# Mutating a minibinder against L-gulonate 3-dehydrogenase

The target is L-gulonate 3-dehydrogenase from Pezizomycotina, or possibly one domain of it: MEKDPHLNITLIGAGTIGLSFAAFHLTHLPSPSHLTIYDPRPNLEAHILSTLPTFFPPGDSPTPASLSQIKIAHSLPSAVSTAHIIQESGPESLPLKQSLWADVERHAPQDALLWSSTSGLPASQQAQHMRDKTRLLVVHPFNPPHIMPLLELVPSPSTSPSVIQRTQAFWTSRGRVPIQLKRETTGFVANRLAFALLREAVHLVEQGVVGVQELDRIVESSMGPRWAVAGPFKSYHAGGGSTGLEGFFANIGGTVQACWDEAGRVNVGDGWEEGVFRQAKECYGTVDTEERDRITRRVLEVVEEERKRGKR

The starting design is a 63-residue minibinder: MTDEERREKLEELLEEYGPDPDEELDMDKIEKFAKAYGLKSLSEIEDEDDLKEFFFAYLWYYS

Predicted complex (target, then binder):
């Protein structure tokens, strides 16, 4: 599909998430001049020039001359007046976001897509001061969004189907995985699953089954890499053979239920923290995520390459 | 504005706009940000509207 030569994207917020999205968009826009960044922080240009290159693999960083083509807005009206997409990653303050979206609505093109990257503020609440409450959509990344392809799309009851469909088309055409949630839920889906696993992991360590480091190695040598290529339902469906997921539960359901009956219900503040935190510090110290992110990018690339071969 | 008036206004702004409703004002963090903002100290801000603008820049800087 041919790129729209008039597509203009405004990022509101130049924190880690905002600049991660900037790095992603720069690899797909026809020119850096189609990207506008607005953030009321001091020294915005210097901050962008020093930080944004760190989101690219070595040898892929934009030149300083290319980065200088990015539009840096010094007012909200000028930032949004010609934007087709306005993507916000500002402070998690409901009053601030309500005021922001009302201001954006007054100055942005009427058909511009309006996306909040929030991890916890519903679109219905953020839109409270907008005249047209159908326009706002939560587009929640999995951190970091320049590497991780997931976007959880979380509409309000009022968000129009057209906004959702246009948003899905935008991200899908750029190789990302936009997934609409049919209902709002605390933490959304990806984090809920991660925290459910974390709760059981803490439980098993507290029971003395394994230590923190052994727990992590078990995951990294088992379901971790498996789930990069086939999610839990697909994996268990395959495990049932010719009868699929139903066959899996016919054969293993008793064991599954016994594990669920014994699953931990540890709570933050219950006292498990001292031992678990001590082990993590002893085993891992201070962790730099650059190597993790580099390896994660390679895994995602290999999976995508292999899936393209299968589609032939 | 006096130093106490600035502190009281910042507490009010933090309560109204802060991301964490249980967060208390961290004056060491605020004074550190004042340097990034181009000030020698917070006391250079004499007007409440300027203090509000400073506070919003602070929120965005640490978001």
């Amino acid at each position: 599909m041919e790129k729209d030569p008039h597509l203009n994207i405004t990022l509101i917020g130049a924190g880690t998430i905002g600049l991660s999205f900037a790095a992603f968009h720069l690899t797909h826009l026809p020119s850096p001049s189609h990207l506008t960044i607005y953030d009321p922080r001091p020294n915005l240009e210097a901050h962008i020039l020093s930080t944004l290159p760190t989101f690219f693999p070595p040898g892929d960083s934009p030149t300083p001359a290319s980065l200088s083509q990015i539009k840096i807005a010094h007012s909200l009206p000028s930032a949004v007046s010609t934007a087709h997409i306005i993507q916000e990653s500002g402070p998690e303050s409901l009053p601030l976001k309500q005021s922001l979206w009302a201001d954006v609505e007054r100055h942005a093109p009427q058909d511009a897509l309006l996306w909040s990257s929030t991890s916890g503020l519903p679109a219905s609440q953020q839109a409270q001061h907008m005249r047209d409450k159908t326009r706002l959509l939560v587009v929640h990344p999995f951190n970091p969004p320049h590497i991780m392809p997931l976007l959880e799309l979380v509409p309000s009851p009022s968000t129009s189907p057209s906004v959702i469909q246009r948003t899905q088309a935008f991200w899908t055409s750029r190789g990302r995985v936009p997934i609409q949630l049919k209902r709002e839920t605390t933490g959304f889906v990806a984090n809920r699953l991660a925290f459910a696993l974390l709760r059981e992991a803490v439980h098993l360590v507290e029971q003395g089954v394994v230590g923190v480091q052994e727990l992590d190695r078990i995951v990294e040598s088992s379901m971790g890499p498996r789930w990069a290529v086939a999610g839990p339902f697909k994996s268990y469906h395959a495990g049932g053979g010719s009868t699929g997921l139903e066959g899996f539960f016919a054969n293993i359901g008793g064991t599954v239920q016994a594990c669920w009956d014994e699953a931990g219900r540890v709570n933050v503040g219950d006292g498990w923290e001292e031992g678990v935190f001590r082990q993590a510090k002893e085993c891992y110290g201070t962790v730099d995520t650059e190597e993790r992110d580099r390896i994660t990018r390679r895994v995602l690339e290999v999976v995508e390459e292999e899936r393209k071969r299968g589609k032939r | 504005m006096t130093d106490e008036e600035r502190r009281e206004k910042l507490e009010e702004l933090l309560e109204e706009y802060g991301p964490d409703p249980d967060e208390e004002l961290d004056m060491d963090k605020i004074e550190k940000f004042a340097k990034a903002y181009g000030l020698k100290s917070l006391s250079e801000i004499e007007d409440e509207d300027d203090l509000k603008e400073f506070f919003f820049a602070y929120l965005w800087y640490y978001s």

The site on the target consists mostly of loops and draws on three stretches: Ile12 and Gly13, Asp39 to Asn43, and Gly90 to Ser93, which leads into a helix bearing Pro95, Leu96 and Ser99. All structures and binding effects described here are computed, not observed.

Trial 1. S63A removes the hydroxyl from the binder's last residue, which rests against the target's Pro91. Carrying S63A, the modelled complex appears about as stable as the starting one, so serine stays. Ala63 still meets Pro91, suggesting that this contact has little need of the hydroxyl.

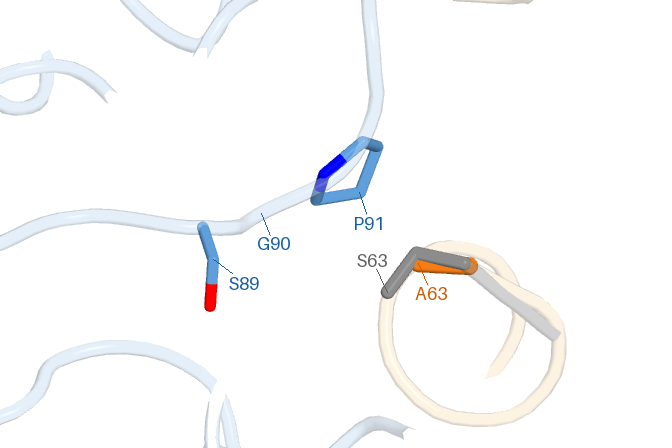
S63A near the target's Ser89, Gly90 and Pro91, with the old side chain gray, the new one orange and target residues blue. Throughout, dashed lines are the polar contacts of just the one model drawn; the discussion ignores those that don't recur across predictions.

Trial 2. Y17W and Y61S are made together. In binder helix 1, Tyr17 lies against the target's Pro95 and makes a backbone hydrogen bond to Ser93; in helix 3, Tyr61 leans on the target's Arg41. The predicted outcome, relative to the starting design, is a large loss, and both mutations are discarded. Trp17 keeps the old contacts and adds the target's Leu96 and Ser99, whereas Ser61 only grazes Arg41 and Pro42. Losing the ring at position 61 is the likelier cause, although the pair does not isolate it.

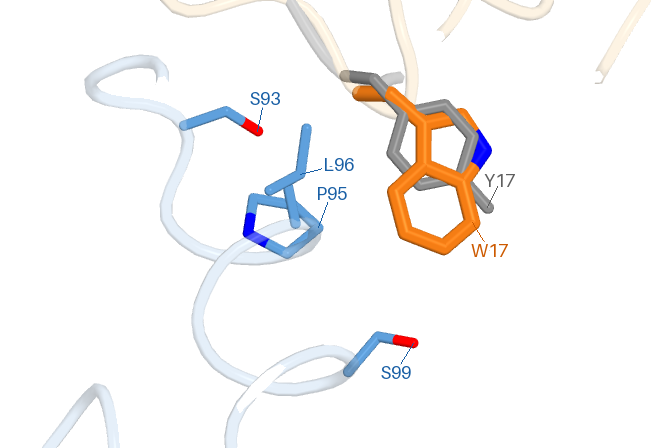
Y17W with the target's Ser93, Pro95, Leu96 and Ser99.

Trial 3. W60E puts an acid in binder helix 3. Trp60 occupies a pocket lined by the target's Ile12, Gly13, Asp39, Pro40, Gly90, Pro91 and Leu96, and makes a backbone hydrogen bond to Arg41. The variant's computed affinity seems far lower than the starting design's, and it is rejected. No reliable binding position emerges. A carboxylate would probably be costly to bury among largely nonpolar groups and beside the like charge of Asp39.

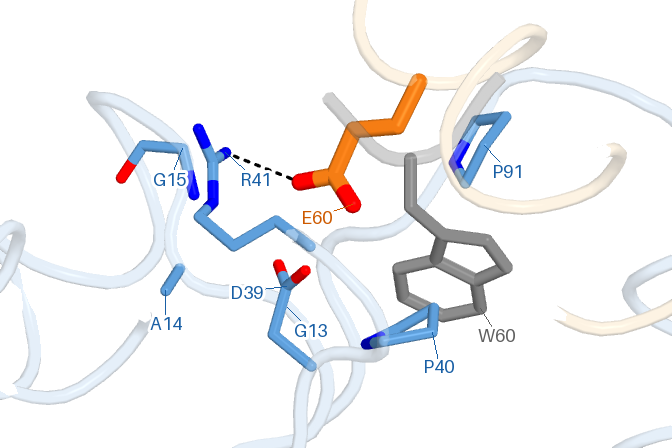
W60E with target residues including Gly13, Asp39, Pro40, Arg41 and Pro91.

Trial 4. W60F replaces the same pocket tryptophan with a smaller aromatic residue. Relative to the starting design, predicted binding improves, making this the best design so far. Phe60 preserves the pocket contacts and the backbone hydrogen bond. In addition, the binder's Tyr17 and Phe56 now reach the target's Leu96, and its Ala57 meets the target's Pro40. The compact ring may let neighbouring residues settle closer.

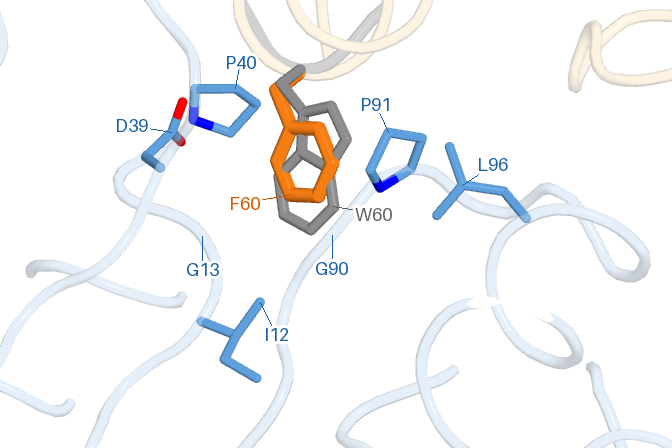
W60F among the target's Ile12, Gly13, Asp39, Pro40, Gly90, Pro91 and Leu96.

Trial 5. E16R reverses the charge of a helix 1 residue that only brushes the target's Pro95. The mutation is worth a look because it hardly moves predicted binding from that of the best design so far; it is not kept. Arg16 is just as peripheral, which probably explains why its charge matters little.

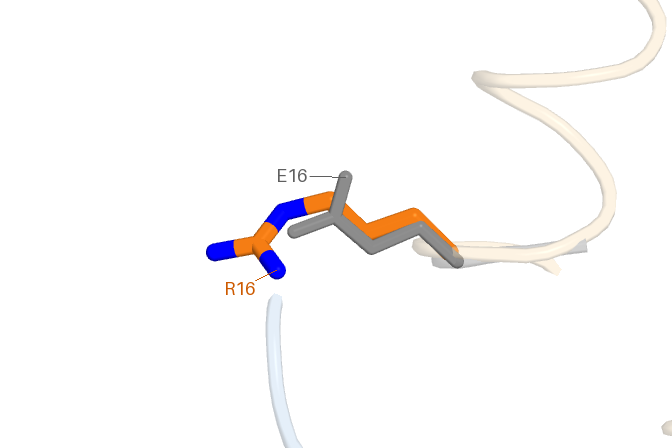
E16R, with no target residue near enough to draw.

Trial 6. E16I changes that same peripheral glutamate, while F33Y adds a hydroxyl to a helix 2 ring resting on the target's Pro42. With both present, the binder's hold is expected to loosen greatly, so the W60F design stands. Ile16 still skims the target's Pro95 and Tyr33 still meets Pro42. The contacts do not explain the loss or assign it to either mutation.

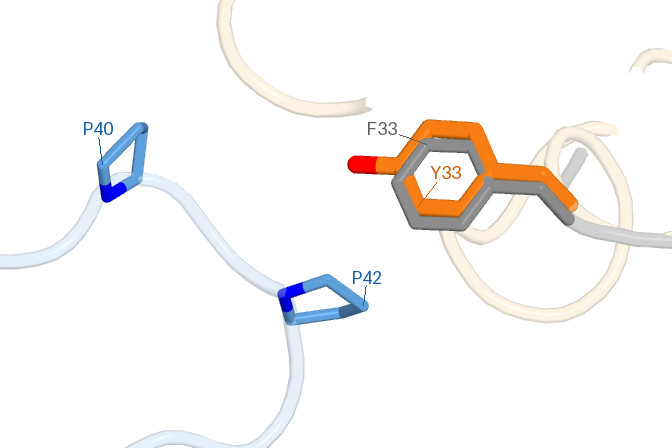
F33Y beside the target's Pro40 and Pro42.

Trial 7. F56L and F60E replace two helix 3 rings, one touching the target's Leu96 and the other filling the pocket. Carrying both, the modelled complex appears far less stable than with the best design so far, and the pair is dropped. The binder sits differently, and neither new residue keeps a steady contact with the target. Trial 3 suggests that Glu60 could be enough to cause this.

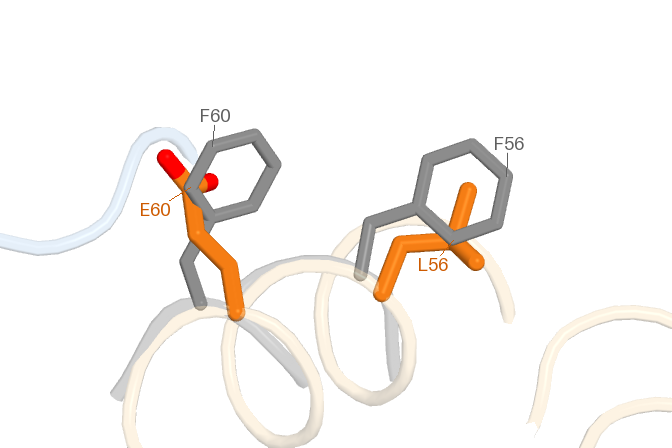
F60E and F56L, with the old binder laid onto the new pose and no target residue near enough to draw.

Trial 8. E16Y is paired with P19N. In the best design so far, Glu16 brushes the target's Pro95, and the binder's loop residue Pro19 lightly touches the target's Pro91 and Glu92. The computed outcome is a wash, and neither mutation is retained. Tyr16 packs against Pro95 and Asn19 hydrogen-bonds to the backbone of Glu92. These additions may be offset by the costs of shedding water and losing proline's rigidity.

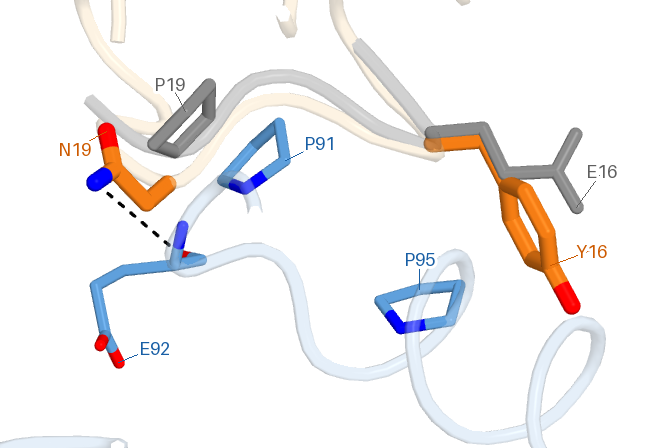
P19N and E16Y with the target's Pro91, Glu92 and Pro95.

Trial 9. F60M exchanges the binder's pocket ring for a flexible, nonpolar chain. The variant's predicted affinity is far lower than that of the best design so far, so Phe60 stays. The binder can no longer be placed with confidence. Hydrophobicity alone seems insufficient here; the pocket probably needs the flat, rigid shape that phenylalanine and tryptophan share.

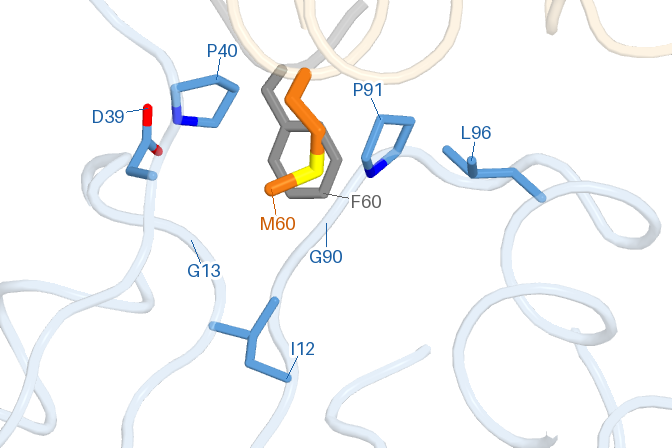
F60M among the target's Ile12, Gly13, Asp39, Pro40, Gly90, Pro91 and Leu96.

Trial 10. Y17W is combined with A36I. The binder's Tyr17 contacts the target's Ser93, Pro95 and Leu96, while Ala36, in helix 2, grazes the target's Pro42 and Asn43. Relative to the W60F design, predicted binding improves, and both mutations join the best design so far. Trp17 keeps tyrosine's contacts and extends to the target's Ser99, Ile36 remains marginal, and the binder's Phe56 loses its contact with Leu96. Broader coverage of the target helix by the indole is a plausible reason, though neither mutation is tested alone. The result also strengthens the suspicion against Y61S in trial 2.

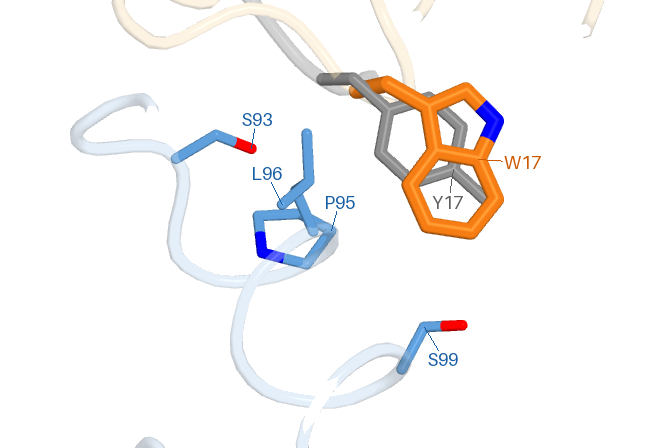
Y17W beside the target's Ser93, Pro95, Leu96 and Ser99.

Trial 11. W17N substitutes a small amide for the indole lying across the target's Pro95, Leu96 and Ser99. The mutation is instructive because, by itself, it severely impairs predicted binding; Trp17 stays. Asn17 retains the backbone hydrogen bond to the target's Ser93 but none of the packing, which implies that side-chain coverage matters at this position.

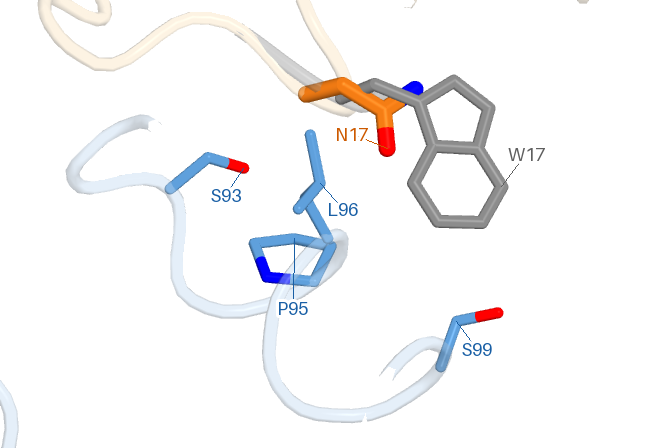
W17N with the target's Ser93, Pro95, Leu96 and Ser99.

Trial 12. E16R and S63T alter the binder's glutamate near the target's Pro95 and its serine against the target's Pro91. With both present, the binder's grip is expected to stay about the same, and the best design so far is unchanged. Arg16 remains peripheral, while Thr63 adds a contact with the target's Gly90. Packing at the often mobile end of a chain may be worth little.

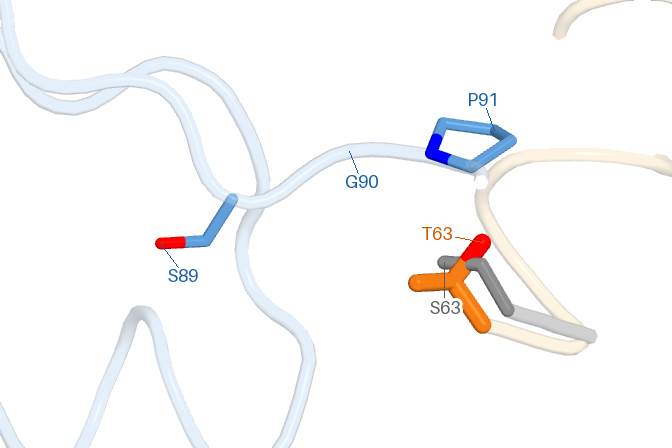
S63T near the target's Ser89, Gly90 and Pro91.

Trial 13. A57R and F60D introduce charges in helix 3, where Ala57 meets the target's Pro40 and Phe60 fills the pocket. Carrying the pair, the modelled complex appears far less stable than with the best design so far, and both are rejected. No dependable binding position is found. Aspartate probably suits the pocket as poorly as glutamate does, but the effect of Arg57 cannot be separated.

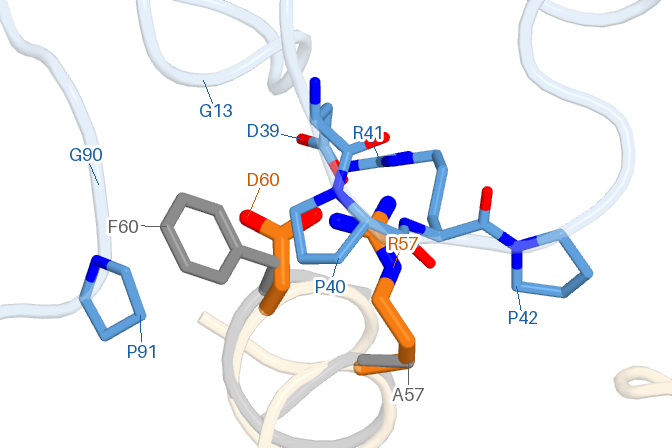
F60D and A57R, with the variant laid onto the earlier design's pose, near target residues including Asp39, Pro40, Arg41 and Pro91.

Trial 14. E16N neutralizes the binder's glutamate near the target's Pro95, and Y61F removes the hydroxyl from the ring against the target's Arg41. The predicted outcome, compared with the best design so far, is roughly even, so neither is adopted. Asn16 remains marginal and Phe61 still lies against Arg41. Taken with trial 2, this suggests that the ring matters more than its hydroxyl.

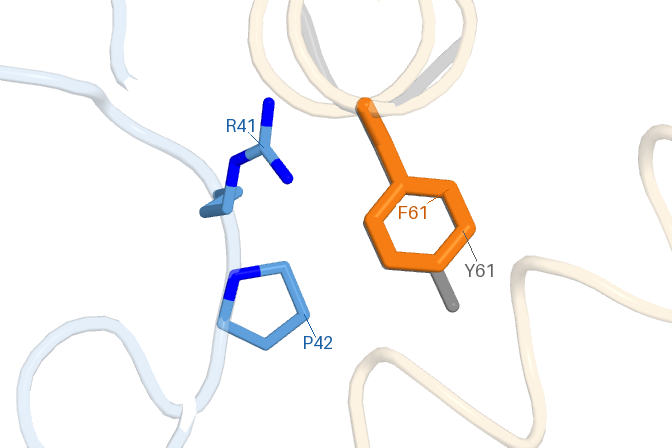
Y61F beside the target's Arg41 and Pro42.

Trial 15. P19R replaces the binder's loop proline, which in the best design so far rests on the target's Glu92. The variant's computed affinity seems far lower, and proline stays. Despite its positive charge, Arg19 only skims Glu92 and the neighbouring Pro91 and Ser93. The binder's Phe56 gains contact with the target's Pro40 and Leu96, while its Trp17 loses the target's Ser99. Since asparagine is tolerated in trial 8, alongside E16Y, the difficulty may be arginine's fit more than the absence of proline.

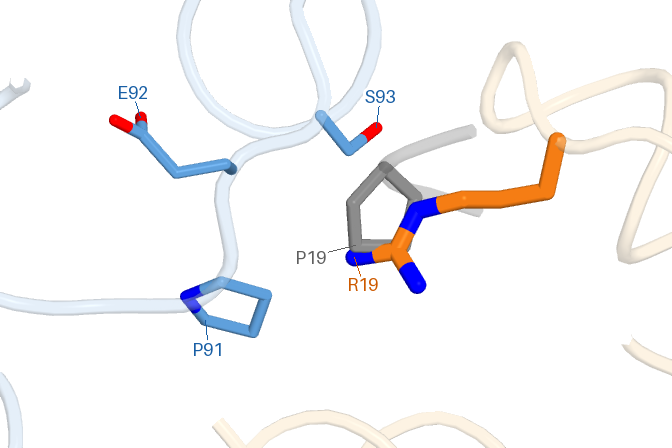
P19R, with the old binder laid onto the new pose, near the target's Pro91, Glu92 and Ser93.

Trial 16. F56W enlarges a helix 3 ring that now only brushes the target's Pro40. Relative to the best design so far, predicted binding deteriorates, and the mutation is dropped. Trp56 hydrogen-bonds to the target's Tyr38 and packs against Pro40 and Leu96, and the binder's Leu59 also reaches Leu96. However, Trp17 loses the target's Pro95 and Ser99, and Pro19 loses the target's Glu92. The larger ring appears to gain local contacts at the expense of more valuable ones.

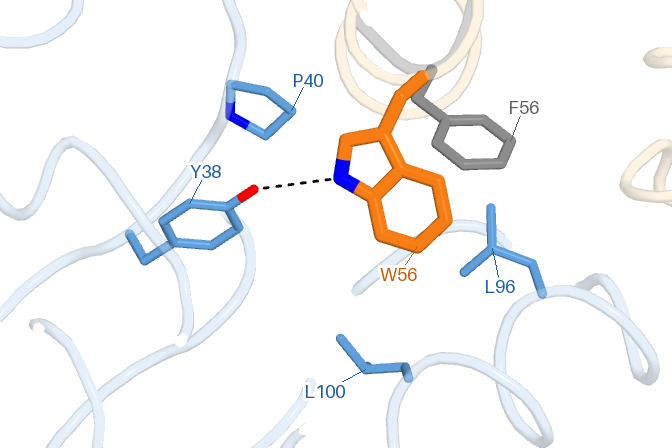
F56W with the target's Tyr38, Pro40, Leu96 and Leu100.

The best design overall carries Y17W, A36I and W60F, has a confidently modelled interface, and is predicted to bind far better than the start: MTDEERREKLEELLEEWGPDPDEELDMDKIEKFAKIYGLKSLSEIEDEDDLKEFFFAYLFYYS

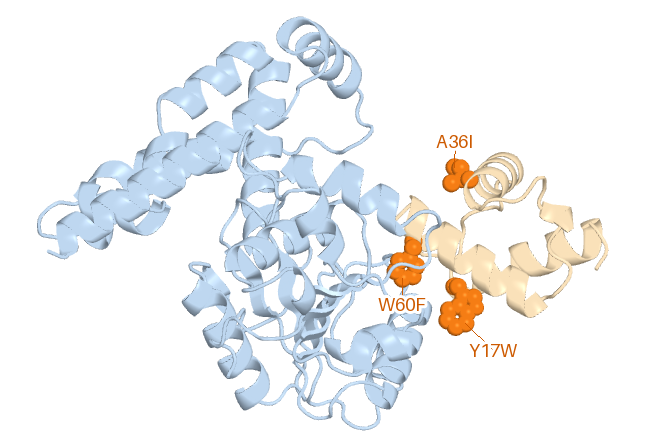
The final complex, with the target pale blue, the binder pale orange and side chains that differ from the start as orange spheres.

Against this target, the predictions favor two aromatic anchors. Binder position 60 needs a ring for the pocket between the target's Pro40 and Pro91, with phenylalanine preferred to tryptophan. Position 17 needs a broad ring over the target's Pro95 and Leu96, supplied in the best design by tryptophan, with Ile36 as an untested partner in its gain. Around these anchors, the favored binder keeps a ring at 61 against the target's Arg41, proline at 19 against its Glu92, and Phe33 and Tyr37 against its Pro42. Position 63 accepts the small residues tried, and position 16 accepts several replacements without benefit.

The predictions argue against acids or methionine at 60, a small polar residue at 17 and probably at 61, arginine at 19, tryptophan at 56, and the combination of E16I with F33Y. Preserving the fit of the two anchors appears to count for more than adding contacts around them.